# Fitting a minibinder to a RelE/ParE family toxin

Let's begin with a tryptophan. Its broad ring projects from a helix of our target, a type II toxin-antitoxin system RelE/ParE family toxin from Endozoicomonas, and a 93-residue minibinder lies against it. Every structure and outcome here is a model's prediction, plausible but never measured.

Target: MGSVMSANYTVRQKAQEDVASIWLYTAGQWGEEQADRYLKKIRDKFEWLADNPRAGQRRKDIDPDIYGTPVGIHLILYDVIDEQPDIIAVIHQSSDVKNWLKAR

Starting binder: MKLSKKDRRALREWLKNIEHALDRVEAEIGGGVSDEERDERLYRYVYANARVFMFLAGVTNPDPVMKAIKKELRRVIARRRAARAASSSASAQ

Co-folded model of the target and the binder:
């Protein structure tokens, strides 16, 4: 299953799996309707990044080309390729990003 | 039930890769769990991945798409479990 292509952004397989884990956890706690609403919030942020690709915080502590931007209690990690965001991961804001990326 | 052309395409594409999707999740489960627990985790995680895939792909009406996915997912998981049982019996010889 590779990356999911939208008009102006891509979502890597790992990021798709991250969002699926978030959906599953949320659905288990508050039901599928709430999980779908949060998924929509995440997708809306991806679309916003497509219009504002460099609006995130540069994460030079991890990699010179990586940006981060929050959505809810999560952090979207992405790089920018040809003015388009390429979504690498969606992780809980309390995660140790360096260890997470090193372990992958 | 009426699926748009785009929704049918997204469903077909995901279904073509259902075994690969199951393999990825199964690799993360690893060993040391019962067949019942493995199948339950496979179902839940792959279903969630499918729902996200359809949502990001812009599926207009997810309910009939996800109904088709549930049915096929249960069928394939059951088939894989039966295949494991058959292999275990053969290996005992």
């Amino acid at each position: 299953m590779g990356s999911v292509m939208s008009a102006n952004y891509t979502v890597r397989q790992k990021a798709q799996e991250d969002v699926a884990s978030i959906w599953l956890y949320t659905a288990g706690q508050w039901g599928e309707e709430q999980a779908d609403r949060y998924l929509k919030k995440i997708r809306d942020k991806f679309e916003w990044l497509a219009d504002n690709p460099r609006a995130g915080q540069r994460r030079k502590d991890i990699d010179p080309d990586i940006y981060g931007t929050p959505v809810g209690i999560h952090l979207i990690l992405y790089d920018v390729i040809d003015e388009q965001p390429d979504i690498i991961a969606v992780i809980h804001q309390s995660s140790d990003v360096k260890n997470w990326l090193k372990a992958r | 039930m009426k699926l748009s052309k785009k929704d049918r395409r997204a469903l077909r594409e995901w279904l073509k890769n259902i075994e690969h999707a199951l393999d990825r999740v199964e690799a993360e489960i690893g060993g040391g769990v019962s067949d019942e627990e493995r199948d339950e985790r496979l179902y839940r995680y792959v279903y969630a991945n499918a729902r996200v895939f359809m949502f990001l792909a812009g599926v207009t009406n997810p309910d009939p798409v996800m109904k088709a996915i549930k049915k096929e997912l249960r069928r394939v998981i059951a088939r894989r479990r039966a295949a494991r049982a058959a292999s275990s019996s053969a290996s005992a010889q």

That tryptophan is the target's W23. The binder's second helix runs past it and on toward the target's V4, V11 and F46, while its first helix reaches the target's M1 and E17. Each design mutates the binder, beginning from the best design so far.

## R24->N, R44->Y, Y45->F, F55->W

Versus the starting binder, this variant is probably much the weaker binder. R24, on the first helix, forms a salt bridge with the target's E17, which short, neutral asparagine loses. F45 keeps tyrosine's contact with the target's L24, but W55 gives up the target's K40 and a hydrogen bond with R43 involving backbone. Either loss could matter.

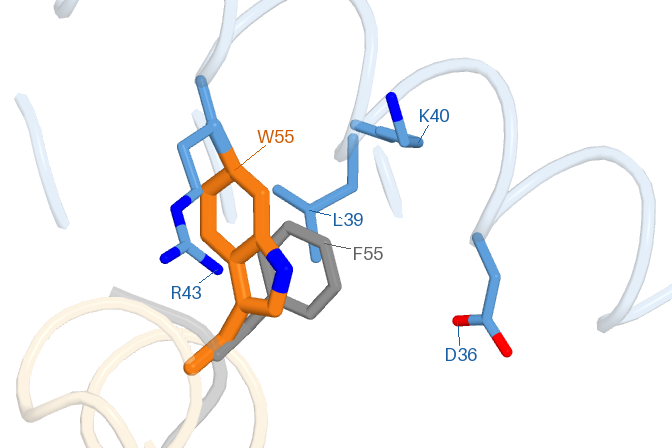
F55->W near the target's L39, K40 and R43, with the old side chain gray, the new one orange and target residues blue. Dashes in these pictures mark polar contacts in a single prediction; some don't hold up in repeat predictions, and the text doesn't count them.

## H20->M, N49->H, F53->M, F55->N

These mutations yield a binder predicted to grip about as firmly as the best design so far. H49 and M53 move to the target's Q16, leaving A20, M1 and V4, while N55 retains the hydrogen bond with R43. Gains and losses may cancel, and we keep the starting binder.

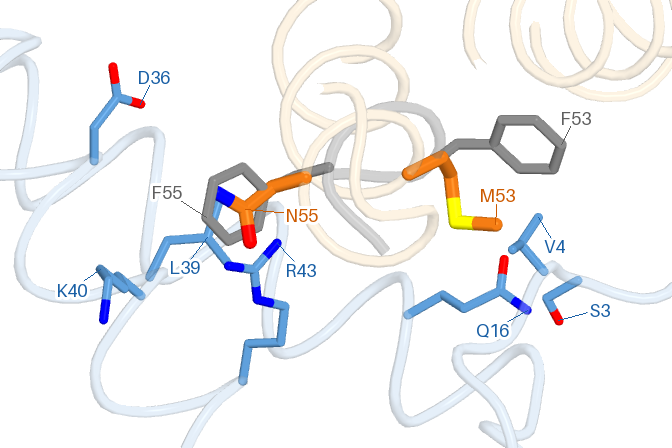
F55->N and F53->M with the target's V4, Q16, L39 and R43.

## Y45->H, F55->L

With this pair, the binder likely ranks alongside the best design so far. H45 still rests on the target's L24. L55 covers the target's L39, K40 and R43 without the hydrogen bond, suggesting that neither that bond nor an aromatic ring is essential here.

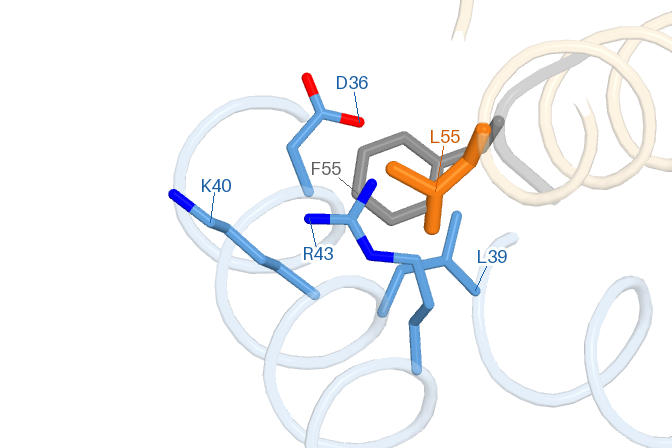
F55->L beside the target's L39, K40 and R43.

## W14->T, H20->Y, A48->Y, N49->I

If you make these mutations, predicted binding drops sharply. The model cannot place the binder reliably, so we can reason only from the old contacts. A48 nestles against the target's A20, W23 and L24, where tyrosine probably has no room, though the other mutations may contribute.

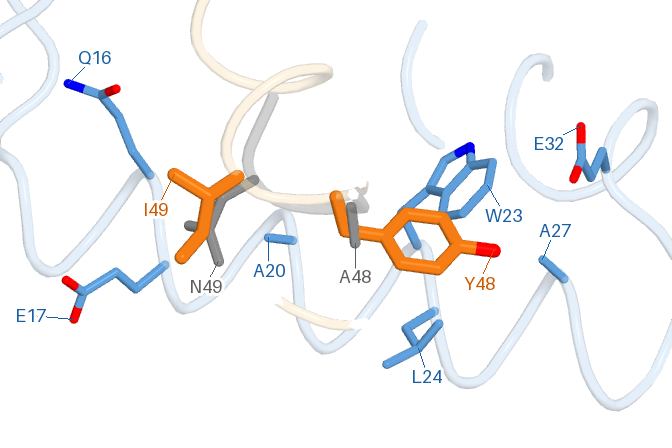
A48->Y and N49->I laid onto the earlier design's pose, near the target's A20, W23 and L24.

## H20->D, Y47->W, R74->P, A90->G

Versus the best design so far, this variant is probably the weaker binder. Y47 leans on the target's W23, but the larger tryptophan finds no lasting partner, and neighboring contacts rearrange. Away from the interface, proline and glycine may also unsettle the third helix.

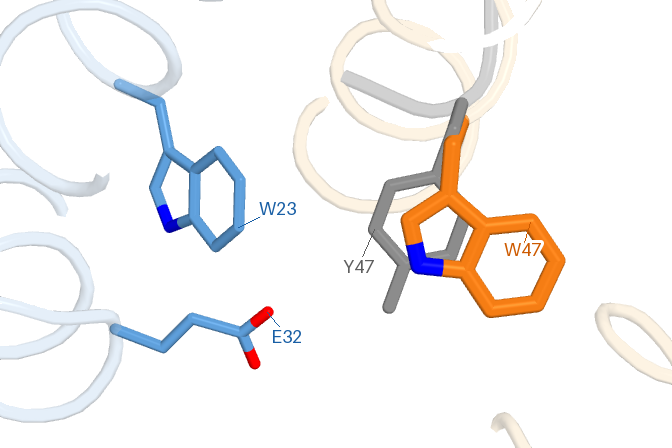
Y47->W beside the target's W23 and E32.

## H20->E, N49->Q, A57->Q, P64->K

This set yields a binder expected to grip more firmly than the best design so far. Q49 lies on the target's A20, as asparagine did. E20 and Q57 only graze the target's N-terminal stretch, and K64 has no stable partner, so contacts explain little. Glutamate, glutamine and lysine all suit helices, which may steady the fold. We carry all four forward.

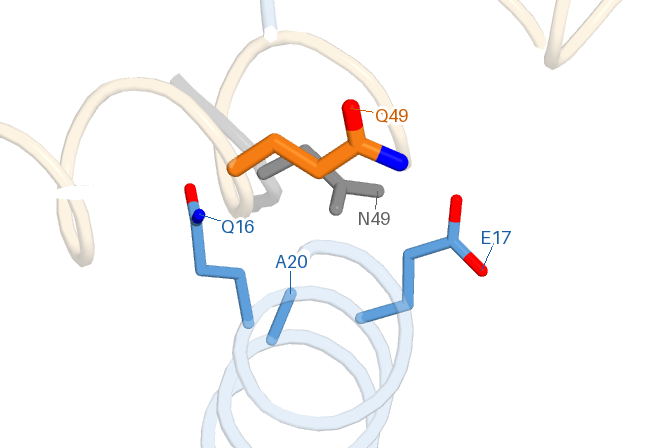
N49->Q near the target's Q16, E17 and A20.

## Q49->L, F55->L

With these two leucines, the binder likely ranks level with the best design so far. L49 touches the target's E17 as well as A20. L55 exchanges the hydrogen bond with the target's R43 for packing on K40 and R43, whose long carbon stems suit a nonpolar neighbor. We keep Q49 and F55.

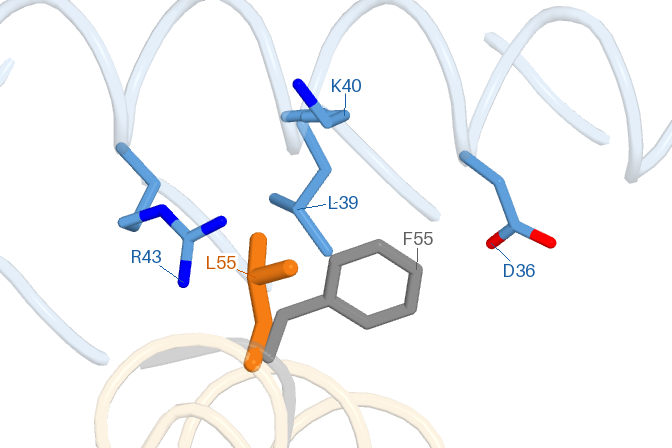
F55->L with the target's D36, L39, K40 and R43.

## R24->N, A48->T

If you make this pair, computed binding falls steeply. The salt bridge to the target's E17 disappears again. T48 keeps alanine's partners, but its branched side chain may crowd them, and the binder's Y47 comes off the target's W23. Both designs carrying N24 fare badly, though neither isolates it.

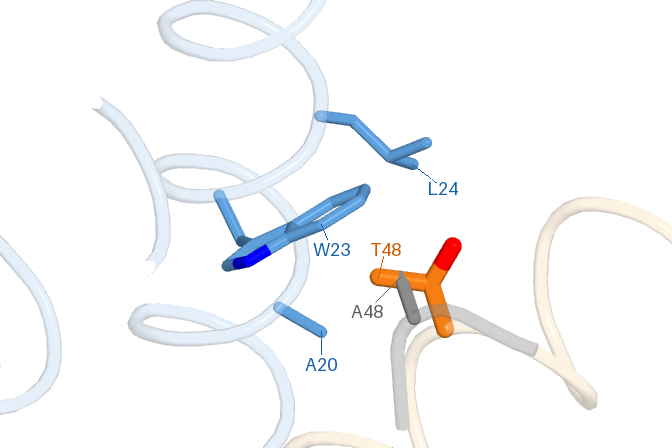
A48->T against the target's A20, W23 and L24.

## R51->K, R84->F

Versus the best design so far, this variant is probably the stronger binder. Like arginine, K51 lays its carbon chain on the target's W23 and pairs its positive charge with D36. F84, on the third helix, makes no lasting contact. Unchanged partners don't explain the gain or tell us which mutation earns it. Both go forward.

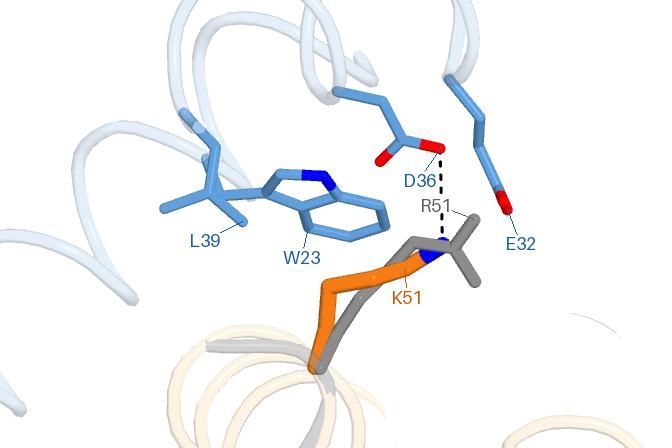
R51->K beside the target's W23 and D36.

## W14->F, A68->I

These mutations yield a binder predicted to hold just as firmly as the best design so far. F14 takes over tryptophan's contact with the target's M1, so a smaller ring seems sufficient against that methionine. Position 68 stays off the interface, and neither mutation is kept.

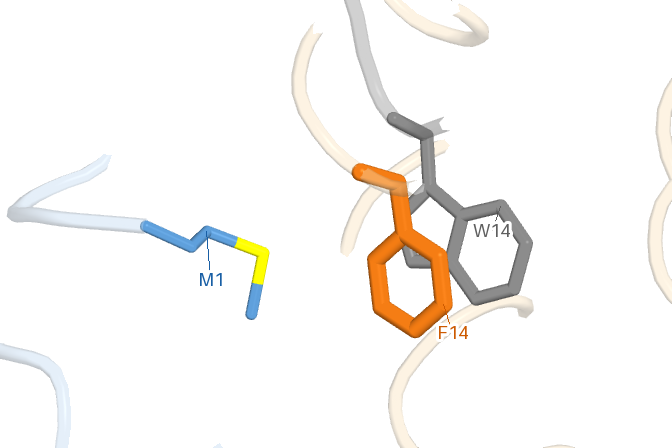
W14->F next to the target's M1.

## R44->K, Y45->D, F53->H, L56->M

With these four, the binder likely ranks below the best design so far. K44 and D45 merely brush the target's L24, and H53 loses M1 and V4. L56 sits among the target's V4, V11, R43 and F46, whereas methionine keeps only F46. Thinner nonpolar packing is a plausible cause.

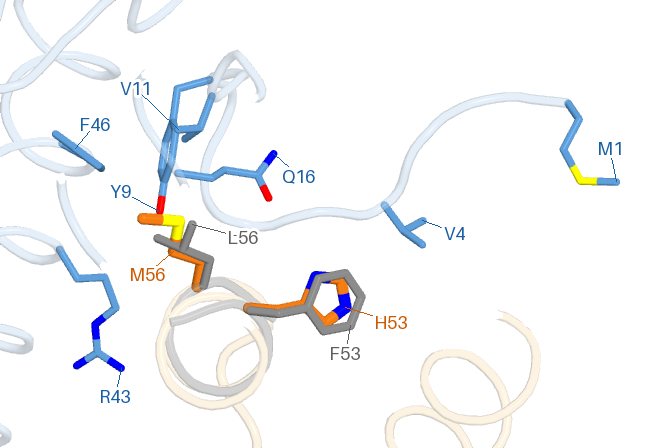
L56->M and F53->H with the target's M1, V4, V11, R43 and F46.

## K51->R, Q57->A

If you make these two reversions, predicted binding goes down. R51 adds a salt bridge to the target's E32 alongside D36, so an extra ion pair is no guarantee of improvement. A57 grazes the target's V4 as glutamine did, and the binder's R44 slips off the target's L24. This hints that lysine suits position 51, but the two reversions remain entangled.

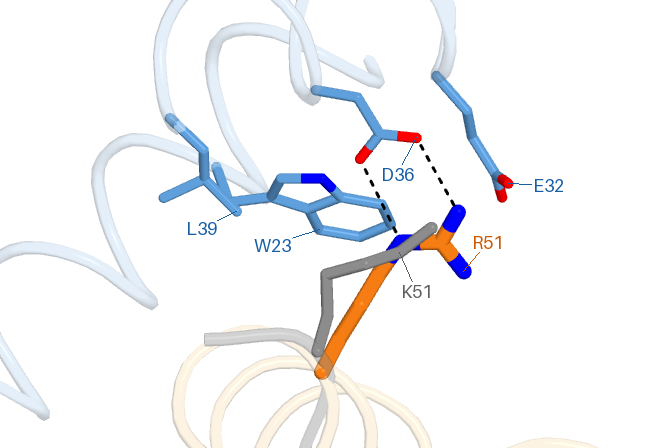
K51->R near the target's W23, E32 and D36.

## A48->E, K51->E

Versus the best design so far, this variant is probably a far weaker binder, and it finds no convincing placement. Glutamate at 51 would face the target's acidic D36, turning attraction into repulsion. At 48 it would push a charge against the target's nonpolar A20 and W23.

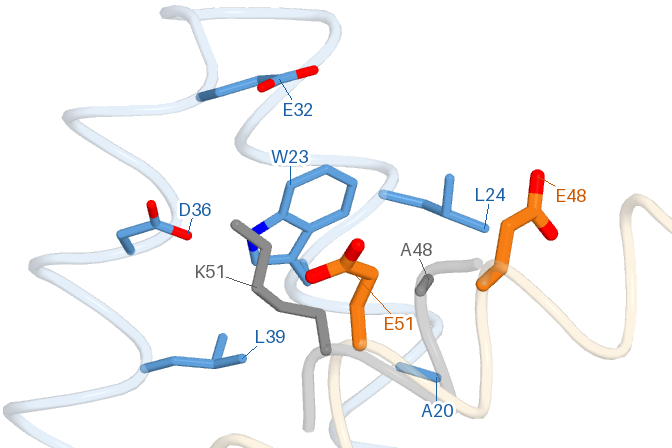
A48->E and K51->E with the target's A20, W23, E32 and D36.

## A48->R, F53->M, F55->Q, L56->M

This combination yields a binder expected to grip far less firmly than the best design so far. No dependable binding arrangement emerges. M53 and a polar residue at 55 were tolerated earlier, which points toward bulky R48 in alanine's tight spot, perhaps compounded by M56.

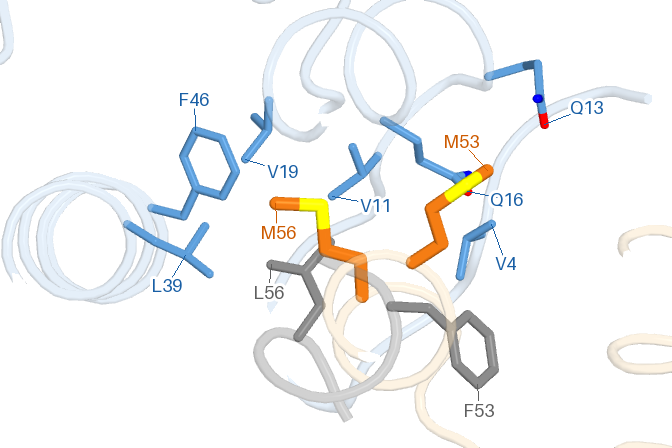
L56->M and F53->M near the target's V4, V11, Q16 and F46.

## R44->E, Y45->F

With this pair, the binder likely ranks about even with the best design so far. Both new side chains still lie on the target's L24. Apparently that leucine is served by carbon surface, with little regard for the charge at 44 or the hydroxyl at 45. We keep R44 and Y45.

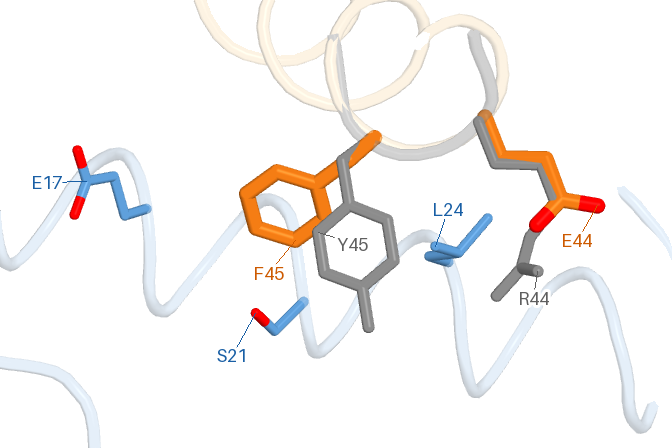
Y45->F and R44->E beside the target's E17, S21 and L24.

## R44->T, V52->P, F55->Y, L56->N

If you make these mutations, computed binding plunges, and the binder's placement becomes uncertain. V52 sits against the target's V19, A20 and L39, and proline there probably distorts the main binding helix. Polar N56 would also be a poor match for leucine's largely nonpolar pocket.

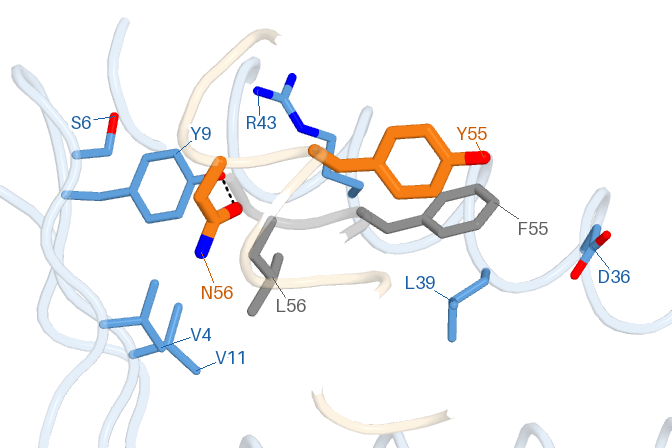
L56->N and F55->Y with the target's V4, V11, L39 and R43.

## W14->V, N17->L

Versus the best design so far, this variant is probably the weaker binder. The binder's W14 and N17 both touch the target's M1, and neither replacement does. Valine may simply be too short, though N17->L could share the blame.

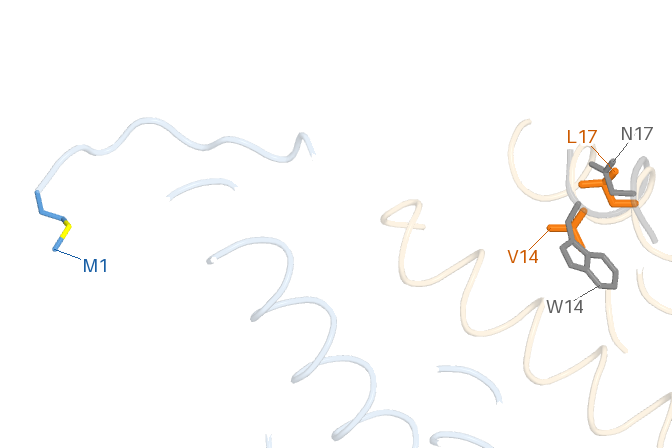
N17->L and W14->V near the target's M1.

## What the target wants

The best design overall carries H20->E, N49->Q, R51->K, A57->Q, P64->K and R84->F, and is predicted to bind better than the starting binder.

Final binder: MKLSKKDRRALREWLKNIEEALDRVEAEIGGGVSDEERDERLYRYVYAQAKVFMFLQGVTNPDKVMKAIKKELRRVIARRRAAFAASSSASAQ

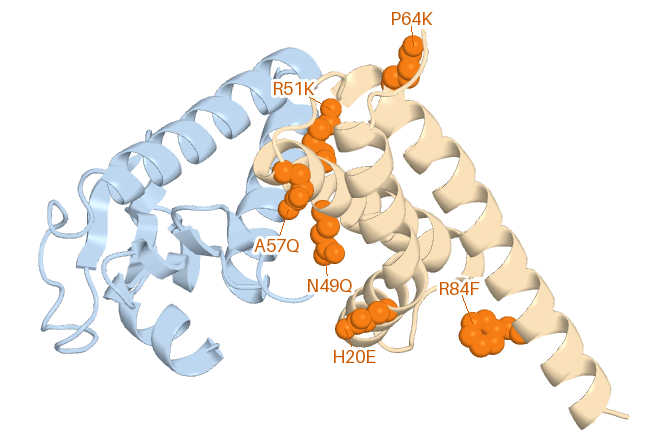
The final complex, with the target pale blue, the binder pale orange and side chains that differ from the start as orange spheres.

Since the mutations came in groups, our lessons are inferences. The predictions favor an unbroken second helix with a nonpolar core: small A48 against the target's A20 and W23, V52 against V19, A20 and L39, and L56 among V4, V11 and F46. The binder's Y47 flanks the target's W23, and its F53 covers M1 and V4.

They also favor positive charges facing the target's acids, with lysine at 51 for D36 and arginine at 24 for E17, plus an aromatic ring at 14 for M1. Binder positions 44, 45, 49 and 55 appear more forgiving.

What the predictions discourage is anything larger than alanine at 48, an acid at 51, losing arginine at 24, proline within the binding helix, and replacing the leucine at 56.